# A nanobody against a response regulatory domain

An arginine sits on a loop of our target, offering a binder a positive charge, a long flank to pack against and a backbone that can form hydrogen bonds. The target is a response regulatory domain-containing protein from the Patescibacteria group, possibly just one domain of it, and our binder is a nanobody of 112 residues.

Here is the target: MTKNPEKISRVILVIEDDEPTREAILWKLNKSGYQGDSAGDGIAGLEMLKQKQYSGVLLDLRMPRGDGYYFMEEKNKDQELKKVPVIVFSNFSQPEFVNRSLELGAKGYLVKAQHSVDQIVEELTNCLENGICSIDR

Here is the starting nanobody: EVQLVESGGGLVQAGGSLRLSCVASGIDQYFHYQAWYRQPPGNERDWVATIGIGYPWYADSVKGRFTVSRDNAKNTLYLQMNSLEPEDTATYYCWDIWYEIWGQGTLVTVSS

Here is the predicted structure of the unmutated complex.
């Protein structure tokens, strides 16, 4: 049997203001064969997105400076940056947040309370690699 | 400390108009997403409208009748309500995504 090509390393940007959550996700991404960069708010995240090529973005909505909607709205103004897929992970489960995120082009929406860190990384990588993207209620 | 204070509620005839205000204090120079919700008597709190840095968006039940806007210089969120119907009777609340806080609410009663 011929060996399949090695897993392609991908760089994922994690935009999350809570440092323990951010670090746990980055650790799990690294153990899963990805490289992770991080930012603590939407303004810093957008600056990083402009400076480096990412395979995808894991994006929190609630952040102190430049929230997740700020990030998506600004990203959508750039023809190249809007192509980078975004998966939202958020404590907000109300339809108005989910629906607006999808309208702004999010590929998936994960409610933090419904997932462990392992599950968030699994859902994220499945969405990016296979196009199977979860949209939680 | 951060506070949101709603005002402008009252009794109005069906077909009439009201403008609600939500004054924010203690908030930094950037407004995050802010929203209006309403709680009809005996019912759950329902989403009405949200404004961020782009265009605002609305619940289907109020589209074309309600307009949300914000004056950053006054740290004030507005809800202009036109063509009011008795079904719009509710306590109206403002909300801020970052602070996750509510105002005290302002009662709107629409009589037929």
């Amino acid at each position: 049997m011929t060996k399949n090509p090695e897993k392609i390393s991908r760089v994922i940007l994690v935009i999350e203001d809570d440092e323990p959550t951010r670090e746990a996700i980055l650790w799990k991404l690294n153990k899963s064969g990805y490289q992770g960069d991080s930012a603590g708010d939407g303004i810093a995240g957008l600056e990083m997105l402009k400076q480096k090529q990412y395979s995808g973005v894991l994006l929190d909505l609630r952040m102190p400076r430049g929230d997740g909607y700020y990030f998506m709205e600004e990203k959508n103004k750039d023809q190249e940056l809007k192509k980078v897929p975004v998966i939202v992970f958020s404590n907000f489960s109300q339809p108005e947040f989910v629906n607006r995120s999808l309208e702004l082009g999010a590929k998936g929406y994960l409610v933090k309370a419904q997932h462990s860190v392992d599950q968030i990384v699994e859902e994220l990588t499945n969405c990016l690699e296979n196009g199977i993207c979860s949209i939680d209620r | 400390e951060v506070q949101l204070v709603e005002s402008g509620g009252g009794l109005v005839q069906a077909g009439g108009s009201l403008r609600l205000s939500c004054v924010a204090s203690g908030i930094d120079q950037y407004f995050h997403y802010q929203a209006w919700y309403r709680q009809p008597p005996g019912n759950e709190r329902d989403w009405v409208a949200t404004i961020g840095i782009g265009y605002p968006w609305y619940a289907d039940s109020v589209k074309g009748r309600f307009t949300v806007s914000r004056d950053n210089a006054k740290n004030t969120l507005y809800l202009q309500m036109n063509s009011l119907e008795p079904e719009d009777t509710a306590t109206y609340y403002c909300w801020d995504i970052w602070y996750e806080i509510w105002g005290q609410g302002t009662l709107v009663t629409v009589s037929s």

We number sequentially along each chain, without an antibody numbering scheme. The arginine is the target's Arg62, and nearby lie its Phe92 and helical stretches bearing Tyr69, Tyr70, Glu73, Glu96 and Phe97.

Every structure, and every gain, loss or tie, is a computed estimate rather than a measurement. In each round, a script makes substitutions in the best design so far, which we call the incumbent.

## CDR1 and the target's loop

Round one changes the binder's Asp28 to Ile and His32 to Asn. Asp28 has no lasting contact, while His32 hydrogen-bonds to the backbone of the target's Pro64. The predicted verdict is strongly detrimental. The variant cannot be placed reliably on the target, so we have no contacts to tell us which substitution matters.

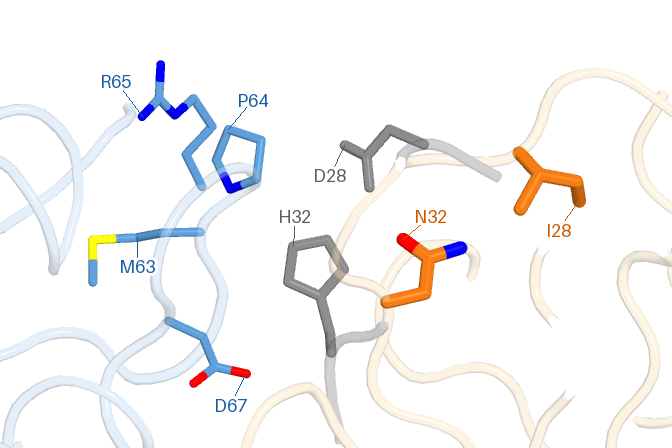
His32 to Asn and Asp28 to Ile near the target's Met63, Pro64, Arg65 and Asp67, with old side chains gray, new ones orange and target residues blue. Dashes in these pictures mark polar contacts in a single prediction; some don't hold up in repeat predictions, and the text doesn't count them.

Round two changes the binder's Tyr30, which has no regular partner on the target, to Glu. Versus the incumbent, this is predicted to bind better, and we keep it. The glutamate finds no regular partner either, so contacts leave the gain unexplained.

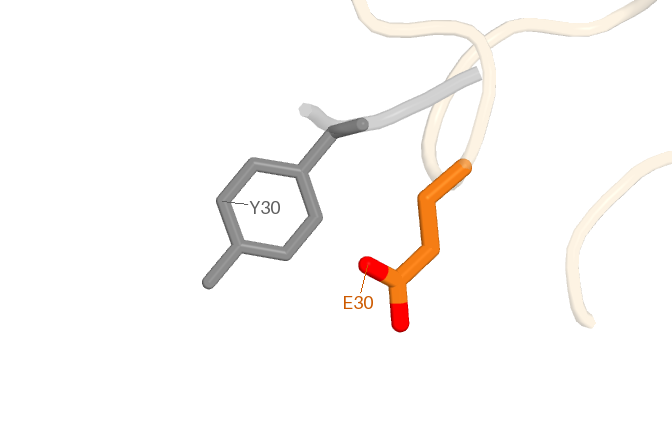
Tyr30 to Glu, with the old binder laid onto the new pose and no target residue close enough to draw.

## Around the target's Asp67 and Tyr69

Round three changes the binder's Tyr33 to Leu and, in CDR3, Ile97 to Met. In the incumbent, Tyr33 hydrogen-bonds to the target's Leu61 backbone and rests against its Asp67, Tyr69 and Phe97, while Ile97 touches Phe92. The variant is predicted to engage the target far more strongly, and becomes the incumbent.

Leu33 still meets Asp67 and Tyr69. Met97 reaches the target's Leu61, Arg62, Asp67 and Phe92, and its backbone hydrogen-bonds to Arg62. Perhaps the smaller leucine leaves room for a flexible, unbranched methionine, though we cannot divide the credit.

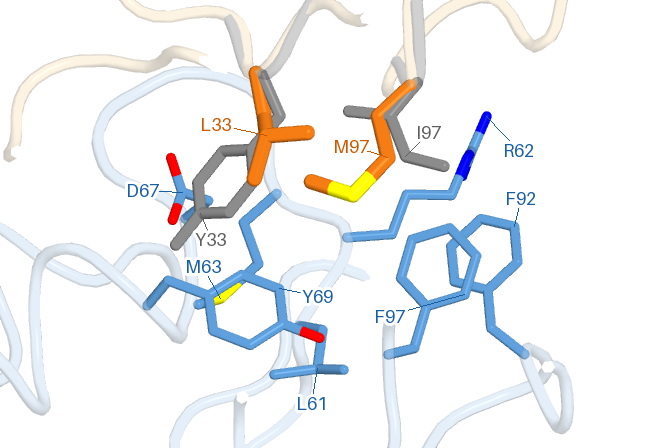
Ile97 to Met and Tyr33 to Leu, with the old binder laid onto the new pose, among the target's Leu61, Arg62, Asp67, Tyr69, Phe92 and Phe97.

Round four changes the binder's Leu33 to Tyr and Tyr55 to Leu. Leu33 lies against the target's Asp67 and Tyr69, and the backbone of Tyr55 bonds to its Glu73. The computed effect is highly unfavorable. Tyr33 keeps both partners, but the binder's Met97 loses its packing with Leu61 and Arg62, and Leu55 only grazes the target's Glu73 and Arg100. The ring may crowd the methionine, although either substitution could contribute.

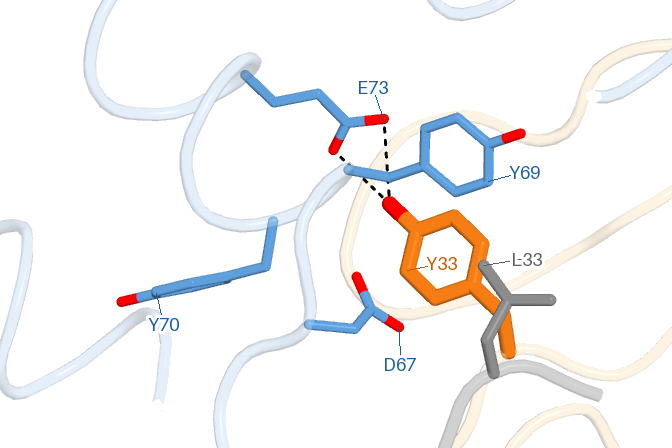
Leu33 to Tyr beside the target's Asp67, Tyr69, Tyr70 and Glu73.

Round five changes the binder's Leu33 to Phe and Gly54 to Ala. The leucine has the same partners as before, and the glycine just brushes the target's Tyr70 and Glu73. Against the incumbent, we expect much worse binding. Phe33 retains Asp67 and Tyr69, Ala54 makes no consistent contact, and the binder's Tyr55 now leans on Glu73. Its Met97 loses Asp67, again suggesting that a ring at 33 disturbs the methionine, though the alanine may share the blame.

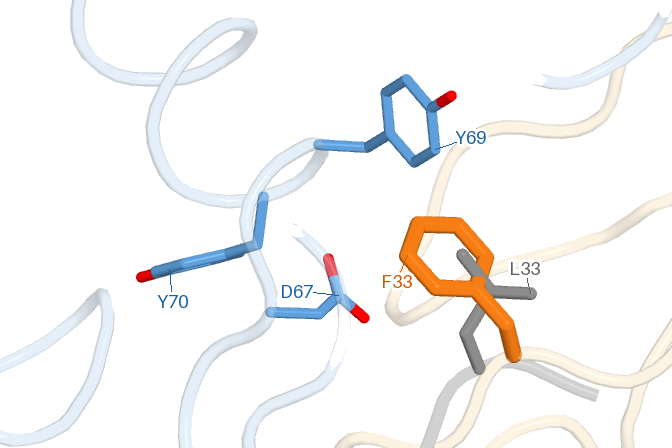
Leu33 to Phe beside the target's Asp67, Tyr69 and Tyr70.

Round six changes the binder's Leu33 to Tyr and Met97 to Phe, replacing the pair that covers the target's Leu61, Arg62, Asp67, Tyr69 and Phe92. The modelled variant holds the target less strongly than the incumbent does.

The pose shifts. Tyr33 hydrogen-bonds to Asp67 and the Leu61 backbone, while the new phenylalanine meets the target's Phe92, Gln94 and Phe97 but misses Arg62. Elsewhere, the binder's Tyr37 stops packing on Glu96, and its Trp95 leaves Phe92. The new contacts apparently fail to repay those lost.

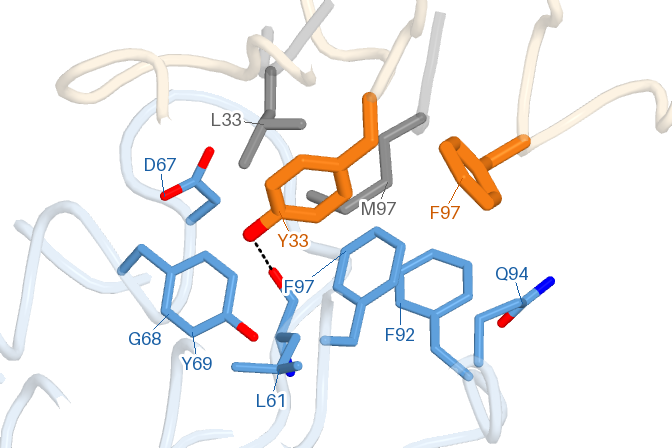
Leu33 to Tyr and Met97 to Phe among the target's Leu61, Asp67, Tyr69, Phe92, Gln94 and Phe97.

## CDR2 and the helix

Round seven changes the binder's Gly54, in faint contact with the target's Tyr70 and Glu73, to Val. The predicted verdict is inconsequential, so the incumbent stays. Val54 packs against Tyr70, the binder's Tyr55 trades its hydrogen bond to Glu73 for packing, and its Met97 loses the target's Leu61. These gains and losses may simply cancel.

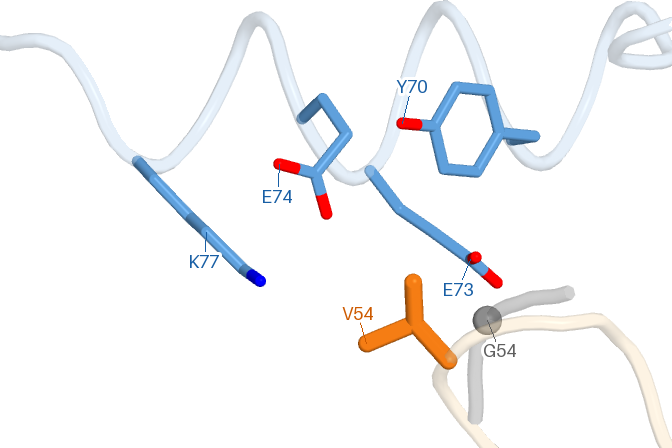
Gly54 to Val beside the target's Tyr70, Glu73, Glu74 and Lys77.

## CDR3 and its surroundings

Round eight changes the binder's Trp95, which rests on the target's Phe92 and Phe97, to Tyr. Compared with the incumbent, this is predicted to bind far worse. Tyr95 holds neither ring. The binder's Met97 picks up the target's Phe97 but stops packing on Leu61 and Arg62, and its Tyr37 loses packing with Glu96. This lone substitution suggests that the broad indole spans a hydrophobic patch that a single ring cannot.

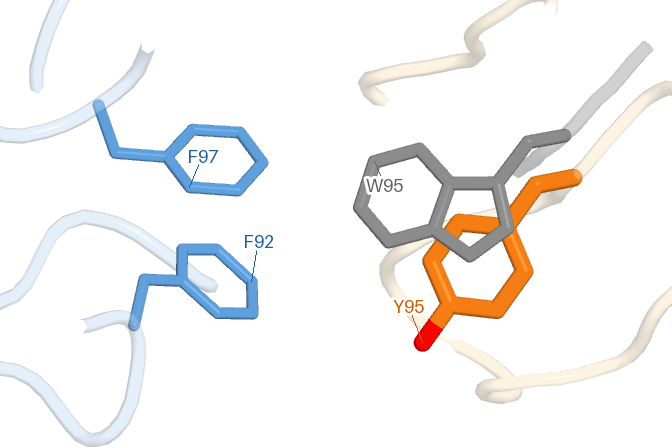
Trp95 to Tyr beside the target's Phe92 and Phe97.

Round nine changes the binder's Glu100 to Asp. The glutamate packs against the target's Arg62 and forms a salt bridge with it. The variant is expected to engage the target less strongly. Asp100 makes no lasting contact, and the binder's Met97 loses Leu61 and Asp67. The charge is unchanged, so the likely problem is reach: aspartate is one carbon shorter.

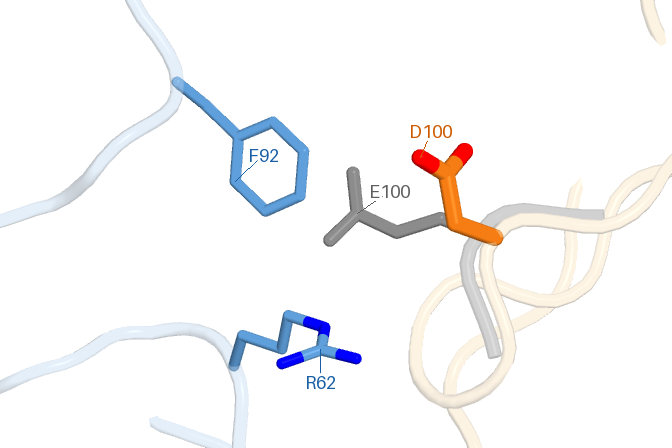
Glu100 to Asp near the target's Arg62 and Phe92.

Round ten changes the binder's Met97 to Phe and Trp98 to Gln. Met97 lies among the target's Leu61, Arg62, Asp67 and Phe92, while Trp98 covers its Asp17, Arg62, Met63 and Pro64. Both backbones bond to Arg62. The computed verdict is severely detrimental.

The phenylalanine keeps its backbone bond and meets the target's Phe92 and Phe97, but the binder's Trp95 loses those same rings, as if displaced. Gln98 touches only Arg62. Either loss could account for the result.

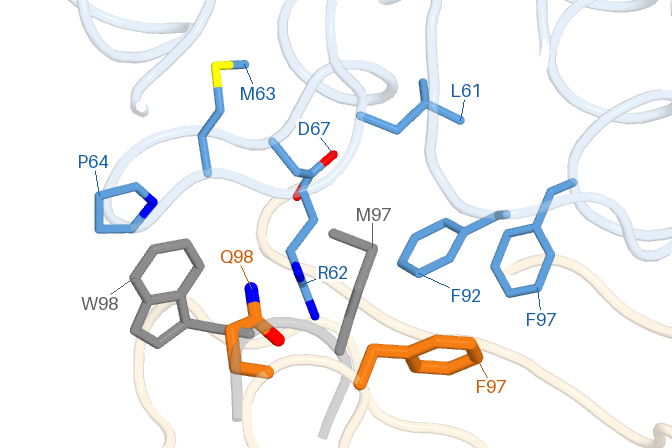
Met97 to Phe and Trp98 to Gln among the target's Leu61, Arg62, Met63, Pro64, Asp67, Phe92 and Phe97.

## Across the three binding loops

Round eleven changes the binder's Phe31 to Ile and Trp57 to Leu. Phe31 sits against the target's Ile43 and Arg65, and Trp57 against its Tyr69 and Arg100. Versus the incumbent, predicted binding is much worse. No trustworthy pose emerges. Flat rings pack well along arginines, which may be what these aliphatic replacements lack, but we cannot separate the two.

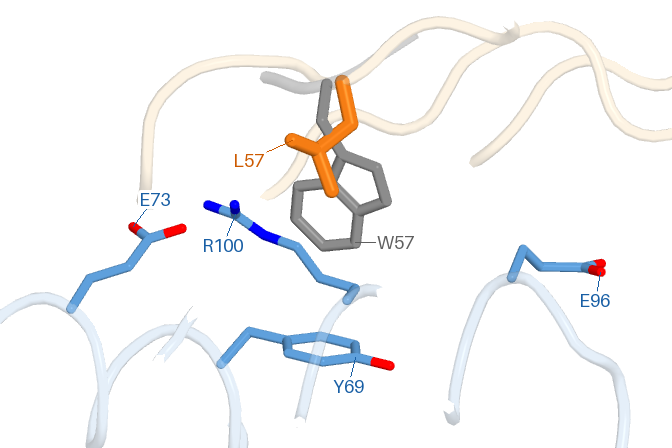
Trp57 to Leu near the target's Tyr69, Glu73, Glu96 and Arg100.

Round twelve changes the binder's Trp98 to Tyr and Glu100 to Phe. These are the ring covering the target's Asp17 and Arg62 through Pro64, and the acid paired with Arg62. The modelled variant engages the target far less strongly. Tyr98 preserves the tryptophan's contacts except Asp17, while Phe100 touches Phe92 and cannot form a salt bridge. Losing that bridge would fit round nine, though the smaller ring at 98 may also cost something.

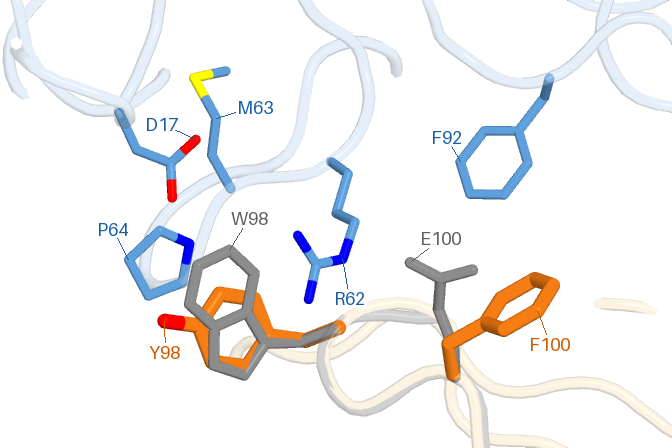
Trp98 to Tyr and Glu100 to Phe beside the target's Asp17, Arg62, Met63, Pro64 and Phe92.

Round thirteen changes the binder's Gly54 to Ser and Met97 to Gln. The glycine skims the target's Tyr70 and Glu73, and the methionine sits between its Leu61, Arg62, Asp67 and Phe92. The predicted effect is very damaging. The pose is too uncertain to read. A polar amide may suit the space by Leu61 and Phe92 poorly, but the serine remains a suspect.

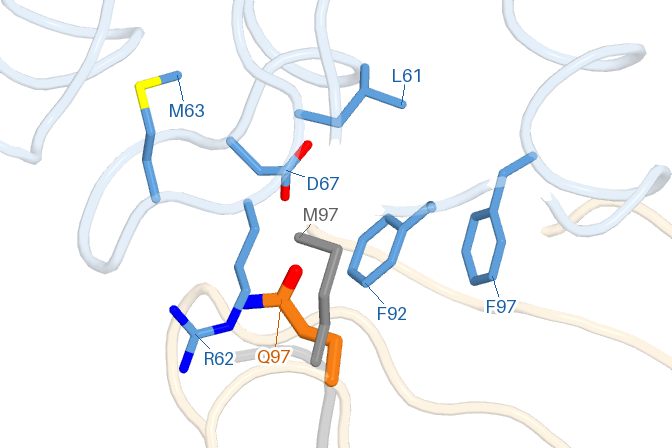
Met97 to Gln among the target's Leu61, Arg62, Met63, Asp67, Phe92 and Phe97.

Round fourteen changes the binder's Trp57 to Met and Glu100 to Trp. Trp57 lies on the target's Tyr69 and Arg100, and Glu100 pairs with its Arg62. Relative to the incumbent, we expect far weaker binding. Again there is no dependable pose; removing an aromatic contact and a salt bridge together is a plausible cause.

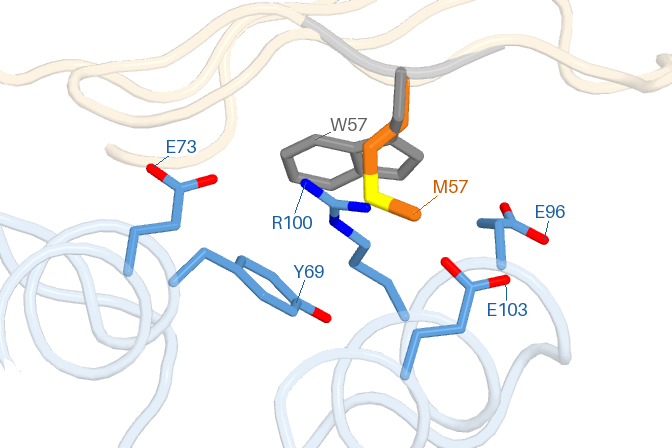
Trp57 to Met, with the variant laid onto the earlier design's pose, near the target's Tyr69, Glu73, Glu96, Arg100 and Glu103.

Round fifteen changes the binder's His32 to Ser and Gly54 to Val. By now His32 only brushes the target's Pro64, and Gly54 hardly meets its Tyr70 and Glu73. The variant is predicted to engage the target more strongly, and takes over as incumbent.

Val54 packs on Tyr70, and the binder's Tyr55 again swaps its Glu73 hydrogen bond for packing. Valine alone was neutral, which points to the serine or the combination. Ser32 has no consistent contact, so the interface does not explain the gain.

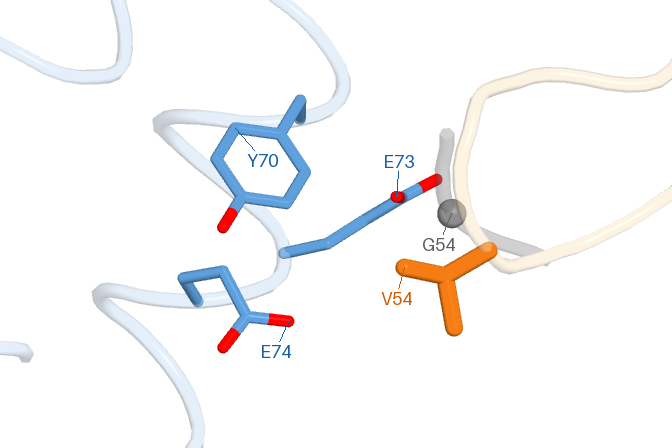
Gly54 to Val beside the target's Tyr70, Glu73 and Glu74.

## What the target wants

This incumbent is our overall best, predicted to bind far better than the start, with a confidently modelled interface. It carries Tyr30 to Glu, His32 to Ser, Tyr33 to Leu, Gly54 to Val and Ile97 to Met.

Its sequence is: EVQLVESGGGLVQAGGSLRLSCVASGIDQEFSLQAWYRQPPGNERDWVATIGIVYPWYADSVKGRFTVSRDNAKNTLYLQMNSLEPEDTATYYCWDMWYEIWGQGTLVTVSS

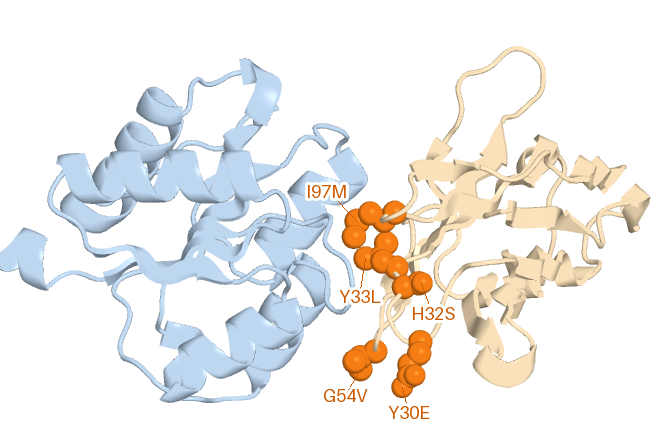
The final complex, with the target pale blue, the binder pale orange and side chains that differ from the start as orange spheres.

The predictions favor a binder that surrounds the target's Arg62, with backbone hydrogen bonds from binder positions 97 and 98 and a glutamate at 100 long enough for a salt bridge. They favor tryptophan at 95, over the target's Phe92 and Phe97, and leucine at 33 paired with a flexible methionine at 97.

The evidence for keeping the binder's Phe31, Tyr55, Trp57 and Trp98 is less direct, since each was changed only alongside another residue. Its framework Tyr37 and Trp47, both against the target's Glu96, were never varied. Glutamate at 30 is favored, as is serine at 32 together with valine at 54, for reasons the contacts leave open.

The predictions argue against shrinking the ring at 95 or shortening or removing the acid at 100. More tentatively, they discourage a ring at 33 beside the methionine, and an aromatic or polar side chain at 97.